The surface this antibody Fv covers is built around the target's N-terminal strand, where exposed backbone and acidic side chains sit beside a hydrophobic patch. A neighboring strand, a glycine-rich loop and the C-terminal tail complete the site. The target is the cyanophage baseplate Pam3 plug gp18 domain-containing protein from Azospirillum baldaniorum, possibly just one domain of it. Every structure and binding effect described here is computed, not measured.

Target: MAEFEIPTIPAAQRMTITLGGTIYQLAIDWNGAASCWVLDITDQGGLGLVQGVPLVTGVNLLEQVGYLLIGGARAEILVQSDNNPDLVPSYETLGSTGHLYFTTP

Starting design, numbered sequentially along each chain: VH: EVQLVESGGGLVQPGGSLRLSCATSGYISNRYTFHWMRQAPGKGLEWVAGIYGFSGKTSYADSVKGRFTISVDKSKNTLYLQMNSLRAEDTAVYYCARYVYILFDDTIELSAVWGQGTLVTVSS VL: DIQMTQSPSSLSASVGDRVTITCRASQDVLNLLNWYQQKPGKAPKLLIYYTDKLQSGVPSRFSGSGSGTDYTLTISSLQPEDFATYYCQQDFYDPWTFGAGTKVEIK

Co-folded model of the target and the binder:
Amino acid sequence: MAEFEIPTIPAAQRMTITLGGTIYQLAIDWNGAASCWVLDITDQGGLGLVQGVPLVTGVNLLEQVGYLLIGGARAEILVQSDNNPDLVPSYETLGSTGHLYFTTP
Amino acid sequence: EVQLVESGGGLVQPGGSLRLSCATSGYISNRYTFHWMRQAPGKGLEWVAGIYGFSGKTSYADSVKGRFTISVDKSKNTLYLQMNSLRAEDTAVYYCARYVYILFDDTIELSAVWGQGTLVTVSS
Amino acid sequence: DIQMTQSPSSLSASVGDRVTITCRASQDVLNLLNWYQQKPGKAPKLLIYYTDKLQSGVPSRFSGSGSGTDYTLTISSLQPEDFATYYCQQDFYDPWTFGAGTKVEIK
């Protein structure tokens, strides 16, 4: 089982994640109306795999897309804050105390 | 530079118990995974157990499952291996290690730090 | 469990020789394949991670390659300090598994 940290910043950001030859595009944006950071994931072809998922703690952000496989296994994306893992990252804490993690079973 | 120092090794009789400690000079945070490896005299390396800080999962080699318990005390910056029902084949140098993978835009970085080891001898 | 078959088990070489060590996994490990150097009485030292990434402070004469199930460690010009035992290891699947080791000895 592998655990990875995906570094983030407290700003709108885009990144390409490649693992085991598979390429994903991640986008993180602030939703001011909901006061939360949101995640979009698209595949290499531009297909929206995950759209507008809040960066909240205590749940697998990929729960509803169990078909997403890395190396033939289901992956998880989880959010935790330092010293209080249940604290949802605020606008300013993403990338400092609020962290994005990626795991494979 | 983070350092890991194992302690608690020694001589123990079969069926006995021993707790190994691994003191870290850095913070223990959920971004890290911690592992115990061992090496029997004259033999190769064997993974024993892992604790995954972010998920909270623990995992064990079949040879130690049910007998060994890995744990972390964040307030003491210390990793532990509780070893029960020890057998002669558990005789080895035990290493602790800290791993973290960081997933970048176009690559992967690994930080892996090993301790120097502590000897456990299980004999009558 | 993933078996890691490492070859050869030992080799004799002279300073300046090119040395190649192979490692075969029983299934795809998605390039999460590490190489370690171990000298007698010392902890293993990470040389290469993620197939071909050179650890900081490791000389450039060490290189790694491979994909899927087949991986290679190469030492381009063997130095006196390189006589040691080398291990491959996969860290994608639990349990983590090591190859049996390759002892590189002075000819």

Light-chain F92V is predicted to leave binding unchanged. In CDR-L3, phenylalanine packs against target T104 and makes a backbone hydrogen bond with target M1. Valine gives up the packing but keeps the bond, suggesting the ring adds little here. The starting design remains the current lead.

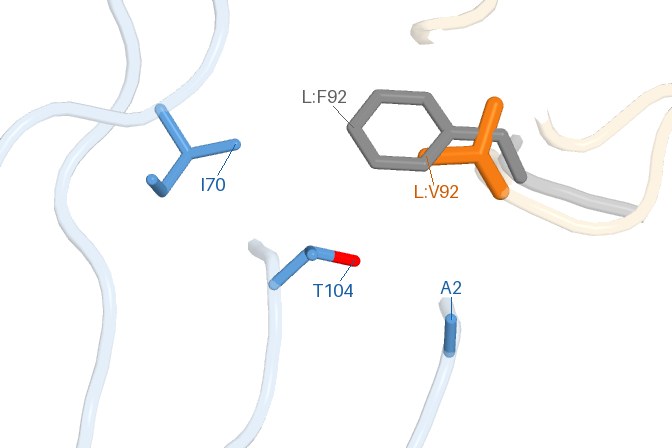
Light-chain F92V near target A2, I70 and T104, with the old side chain gray, the new one orange and target residues blue. Here and below, any dashes link polar atoms that lie close in one sampled model; some don't hold up in repeat predictions, and the text doesn't count them.

Versus the current lead, heavy-chain Y52I is predicted to bind far worse. This CDR-H2 tyrosine lies against target M1 and E3, whereas isoleucine reaches only M1. Nearby heavy-chain S55 also loses its hydrogen bonds to E3, so the ring may help hold the loop against that glutamate.

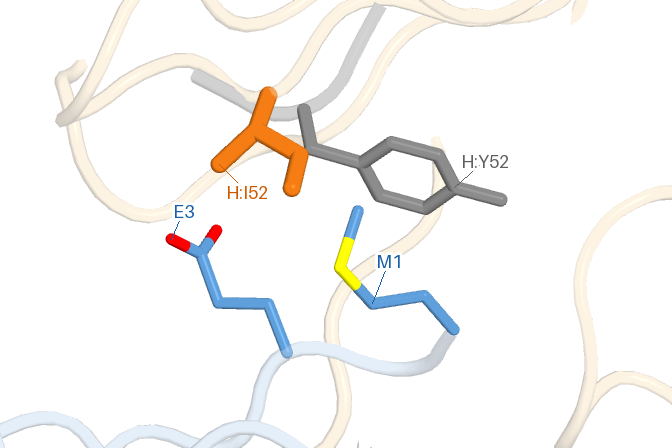
Heavy-chain Y52I beside target M1 and E3.

Heavy-chain Y101S/L103F/D105E/D106Q has essentially no effect on modelled binding. In CDR-H3, positions 101 and 103 keep their backbone hydrogen bonds with target E5, as expected for bonds that need no particular side chain. Serine still touches target F4, and phenylalanine takes over leucine's hydrophobic patch of target F4, I6, I17 and F102. Heavy-chain E105 loses aspartate's hold on target M15 and T16, while heavy-chain Q106 settles against T16.

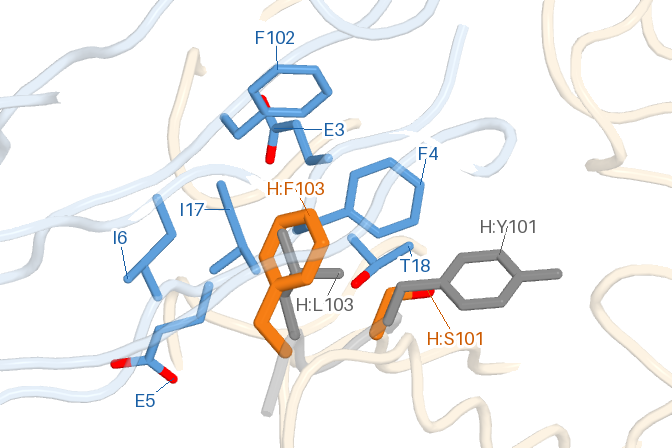
Heavy-chain L103F and Y101S among target F4, E5, I6, I17 and F102.

With heavy-chain Y52R/G53I/S55R and light-chain D94A introduced, predicted affinity falls. Arginine at 52 forms a salt bridge with target E3, but arginine at 55 loses serine's hydrogen bonds to it, and isoleucine makes no lasting contact. Alanine drops a hydrogen bond to the target M1 backbone. Adding positive charge near an acidic residue is apparently not enough to offset such losses.

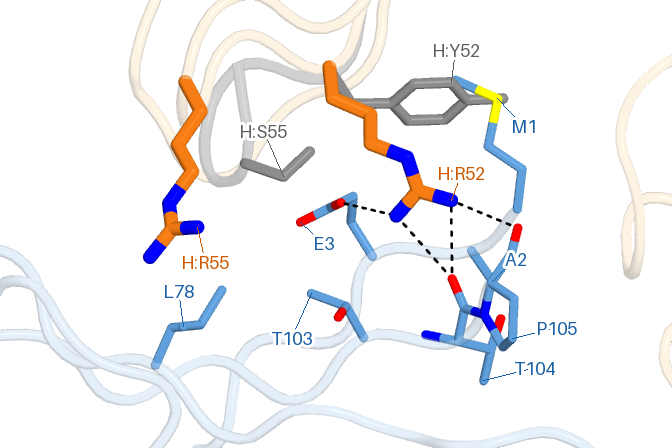
Heavy-chain Y52R and S55R with target M1, E3, L78, T104 and P105.

Light-chain L30G is likely an improvement, according to the prediction. The CDR-L1 leucine rests on target G20, I70 and G71, while glycine only grazes G71. However, light-chain D28 now packs on G71 and light-chain Y93 on target P105. Removing bulk may let the light chain settle closer to these loops. This variant becomes the current lead.

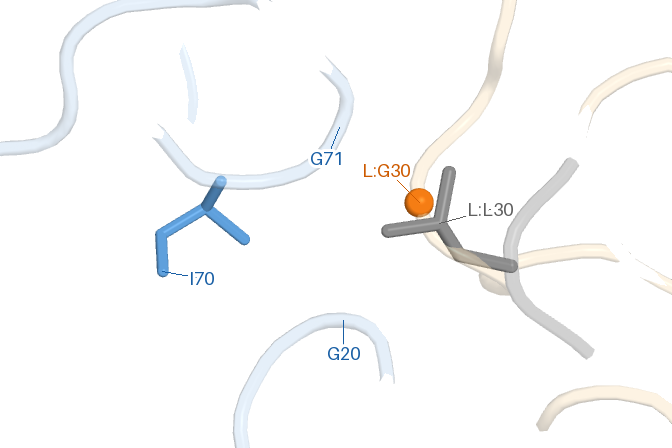
Light-chain L30G next to target G20, I70 and G71.

For light-chain F92W, computed binding stays about level. In the current lead, phenylalanine sits among target I70, A73, T104 and P105. Tryptophan trades A73 for G71 and loses the backbone bond with target M1, seemingly an even exchange. The mutation is not kept.

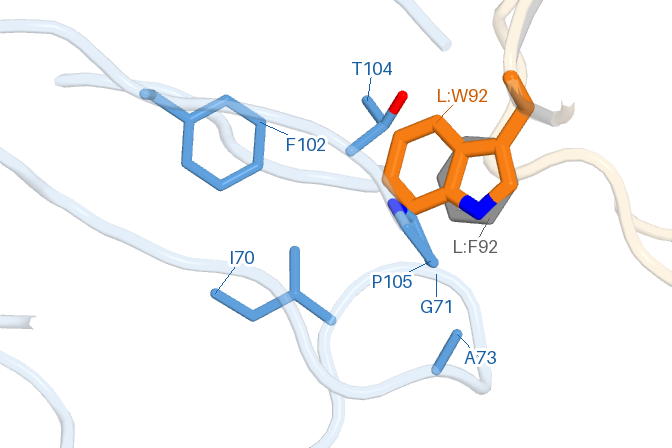
Light-chain F92W among target I70, G71, A73, T104 and P105.

Against the current lead, heavy-chain F54Y/K57P with light-chain F92W/Y93R is predicted to bind much worse. Heavy-chain F54 normally packs on target E3, E5, H99 and Y101; tyrosine instead bonds to the target N83 backbone, and heavy-chain S55 lets go of E3. Proline removes only a glancing contact. Arginine loses light-chain Y93's backbone bond with target M1 and its packing on A73 and P105. Since F92W alone is neutral, suspicion falls on the other mutations.

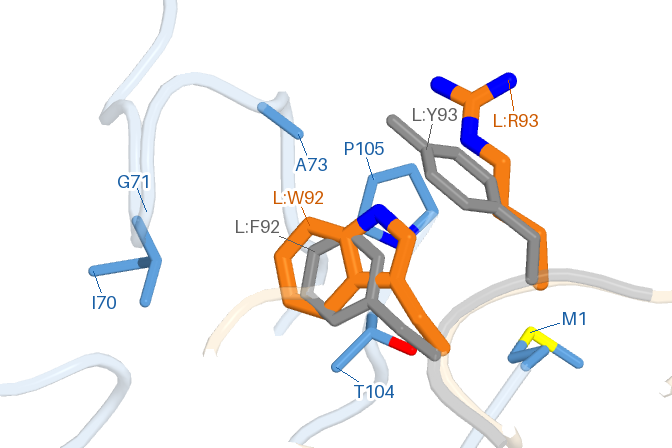
Light-chain F92W and Y93R near target M1, I70, A73, T104 and P105.

Heavy-chain S55D/L103P/D106S with light-chain F92Y sharply weakens predicted binding. Aspartate loses serine's bonds to target E3, which its negative charge could repel. Proline, having no backbone NH, gives up the pairing with target E5 and covers less of the hydrophobic patch. Serine at 106 loses backbone bonds to target T16 and T18. The light-chain tyrosine adds a bond to the target I70 backbone, but the heavy-chain losses appear to outweigh it.

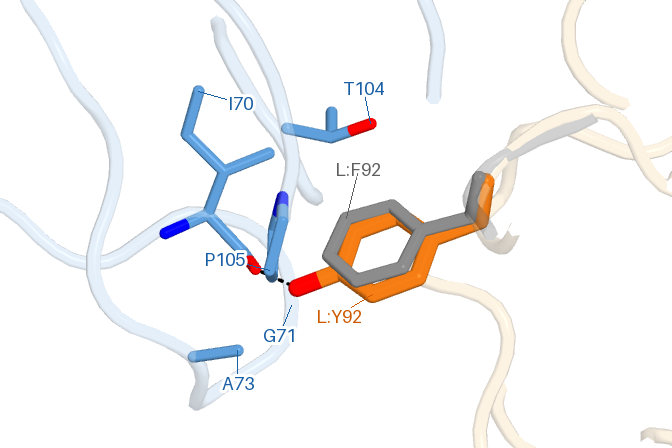
Light-chain F92Y with target I70, G71, A73, T104 and P105.

With heavy-chain Y52V and light-chain L32R/F92R/Y93R introduced, predicted affinity plummets. No reliable pose emerges, so the new contacts are unknown. The original side chains cover target M1, E3, F4, I70 and the C-terminal tail, and much of that surface is nonpolar, plausibly a poor setting for arginines.

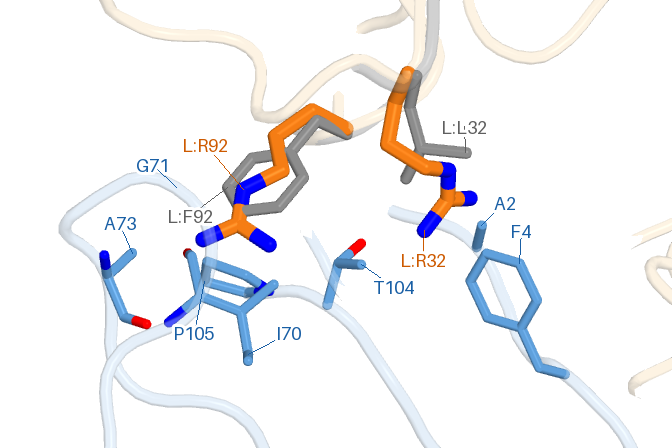
Light-chain F92R and L32R laid onto the earlier design's pose, near target F4, I70, T104 and P105.

Heavy-chain G53R/S55Y/I108F with light-chain G30Y is likely a setback in computed binding. Arginine gains a salt bridge to target E3, while tyrosine at 55 leaves E3 for target G58 and D86. Phenylalanine keeps isoleucine's contact with target F4, and the light-chain tyrosine packs on target G71. Meanwhile, heavy-chain Y52 and F54 lose hydrogen bonds to M1 and E3, respectively. The new contacts may come at the cost of CDR-H2's original fit.

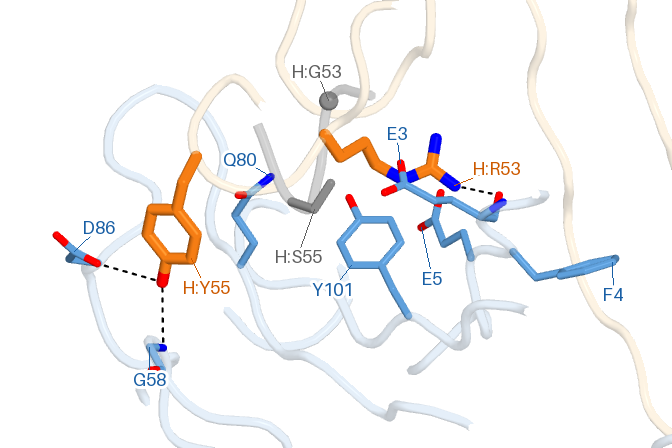
Heavy-chain S55Y and G53R near target E3, G58, Q80, D86 and Y101, with the old binder laid onto the new pose.

For heavy-chain R31S/Y52M/I102T with light-chain F92R, predicted binding deteriorates badly. The variant removes a CDR-H1 salt bridge to target E5, the ring over target M1 and E3, and the ring against target I70 and the tail. It also alters the side chain on target P7. The complex cannot be modelled with confidence, and no single mutation can be blamed.

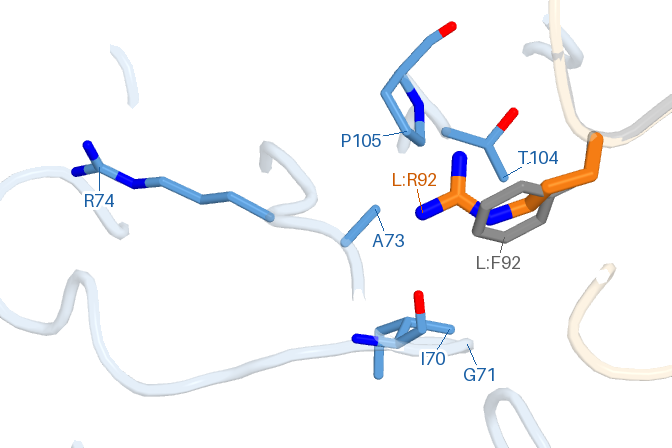
Light-chain F92R laid onto the earlier design's pose, beside target I70, A73, T104 and P105.

Compared with the current lead, heavy-chain R31T/S55K with light-chain D91M/F92V is expected to bind far worse. Again there is no trustworthy pose. In the lead, heavy-chain R31 and S55 engage target E5 and E3, while light-chain D91 and F92 bond through their backbones to target M1. Disturbing all these points on the N-terminal segment together may be too much.

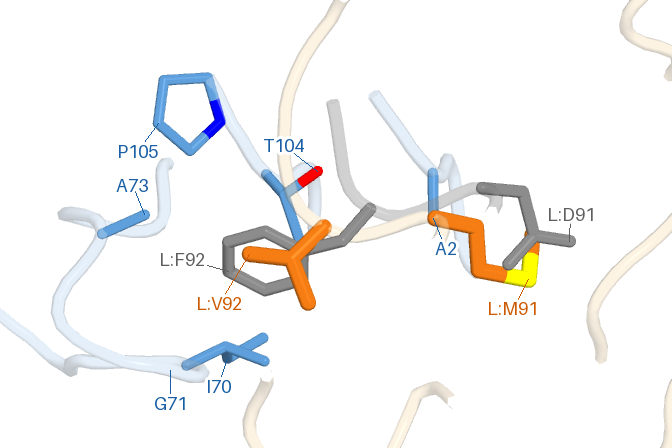
Light-chain F92V and D91M near target A2, I70, T104 and P105.

Heavy-chain Y101R/I102T/T107G with light-chain F92W improves predicted binding. Arginine keeps tyrosine's backbone pairing with target E5 and its packing on A2 and F4, and also reaches E3, where positive charge may be welcome. Threonine stays on target P7, and position 107 has no stable contact before or after. Tryptophan extends to target G20 and G71, and heavy-chain G53 gains a backbone bond to E3. F92W alone was neutral, so the heavy-chain mutations probably contribute, though none is isolated. All are carried into the new current lead.

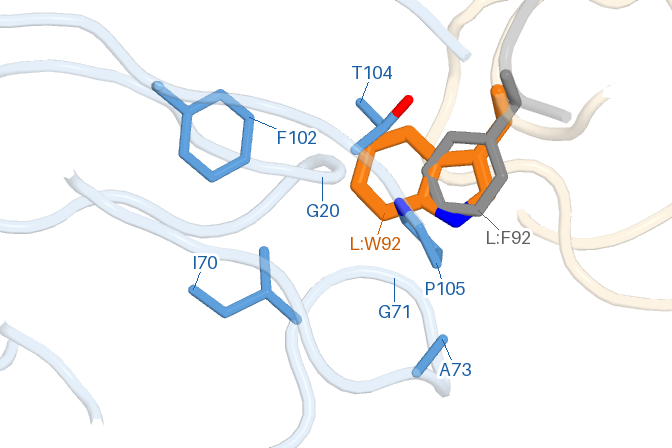
Light-chain F92W among target G20, I70, G71, T104 and P105.

With heavy-chain T102E introduced, computed affinity drops. Glutamate still packs on target P7 but brings a negative charge close to target E5. Repulsion is the likely cause, since neutral isoleucine and threonine are both accommodated here.

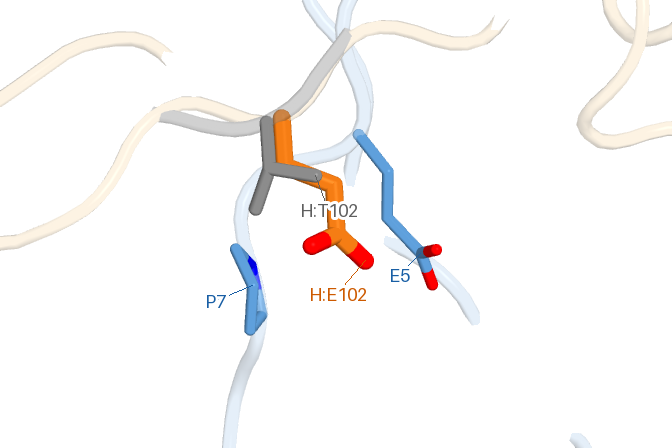
Heavy-chain T102E beside target E5 and P7.

Light-chain D91M is likely a major setback for predicted binding. The backbone bond with target M1 disappears and the pose shifts: heavy-chain Y52, G53 and F54 lose bonds to M1 and E3, while CDR-H1 picks up target D82. A backbone contact does not explain why the side chain matters, though aspartate may support the loop's shape or complement the target's positively charged amino terminus.

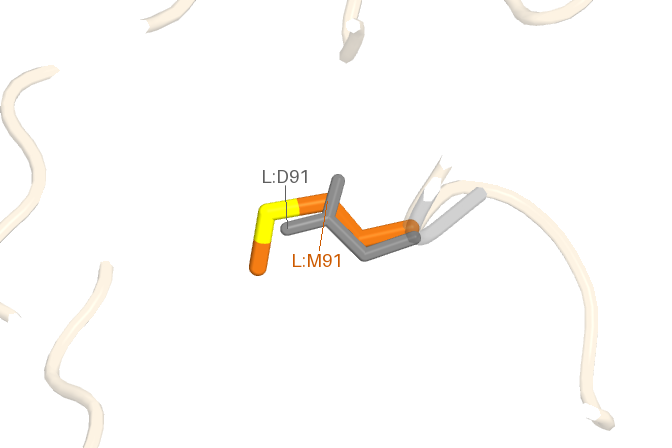
Light-chain D91M, with the old binder laid onto the new pose and no target residue close enough to draw.

The best design overall combines heavy-chain Y101R/I102T/T107G with light-chain L30G/F92W. It is predicted to bind far better than the start, with a confidently modelled interface.

Final design: VH: EVQLVESGGGLVQPGGSLRLSCATSGYISNRYTFHWMRQAPGKGLEWVAGIYGFSGKTSYADSVKGRFTISVDKSKNTLYLQMNSLRAEDTAVYYCARYVRTLFDDGIELSAVWGQGTLVTVSS VL: DIQMTQSPSSLSASVGDRVTITCRASQDVGNLLNWYQQKPGKAPKLLIYYTDKLQSGVPSRFSGSGSGTDYTLTISSLQPEDFATYYCQQDWYDPWTFGAGTKVEIK

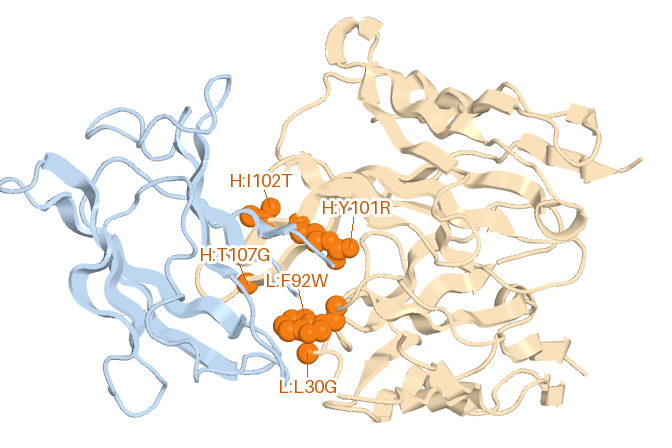
The whole final complex, with the target pale blue, the binder pale orange and side chains that differ from the start as orange spheres.

The predictions favor a binder that grips the target's N-terminal segment from M1 through P7. On the heavy chain, that means tyrosine at 52 over M1 and E3, with the clearest support, alongside G53, F54 and S55 bonding to E3 and R31 pairing with E5. Heavy-chain 101 and 103 supply backbone bonds to E5, with arginine at 101 in the best design and leucine or phenylalanine at 103 filling the hydrophobic patch. On the light chain, they favor aspartate at 91, tyrosine at 93 and glycine at 30, while 92 accepts several nonpolar side chains against I70 and the tail.

The clearest things to avoid are losing the ring at heavy-chain 52, placing an acid at heavy-chain 102 and swapping light-chain D91 for methionine. Combined variants also argue, less directly, against proline at heavy-chain 103, bulky or charged residues at heavy-chain 53 and 55, and arginine at light-chain 92 or 93.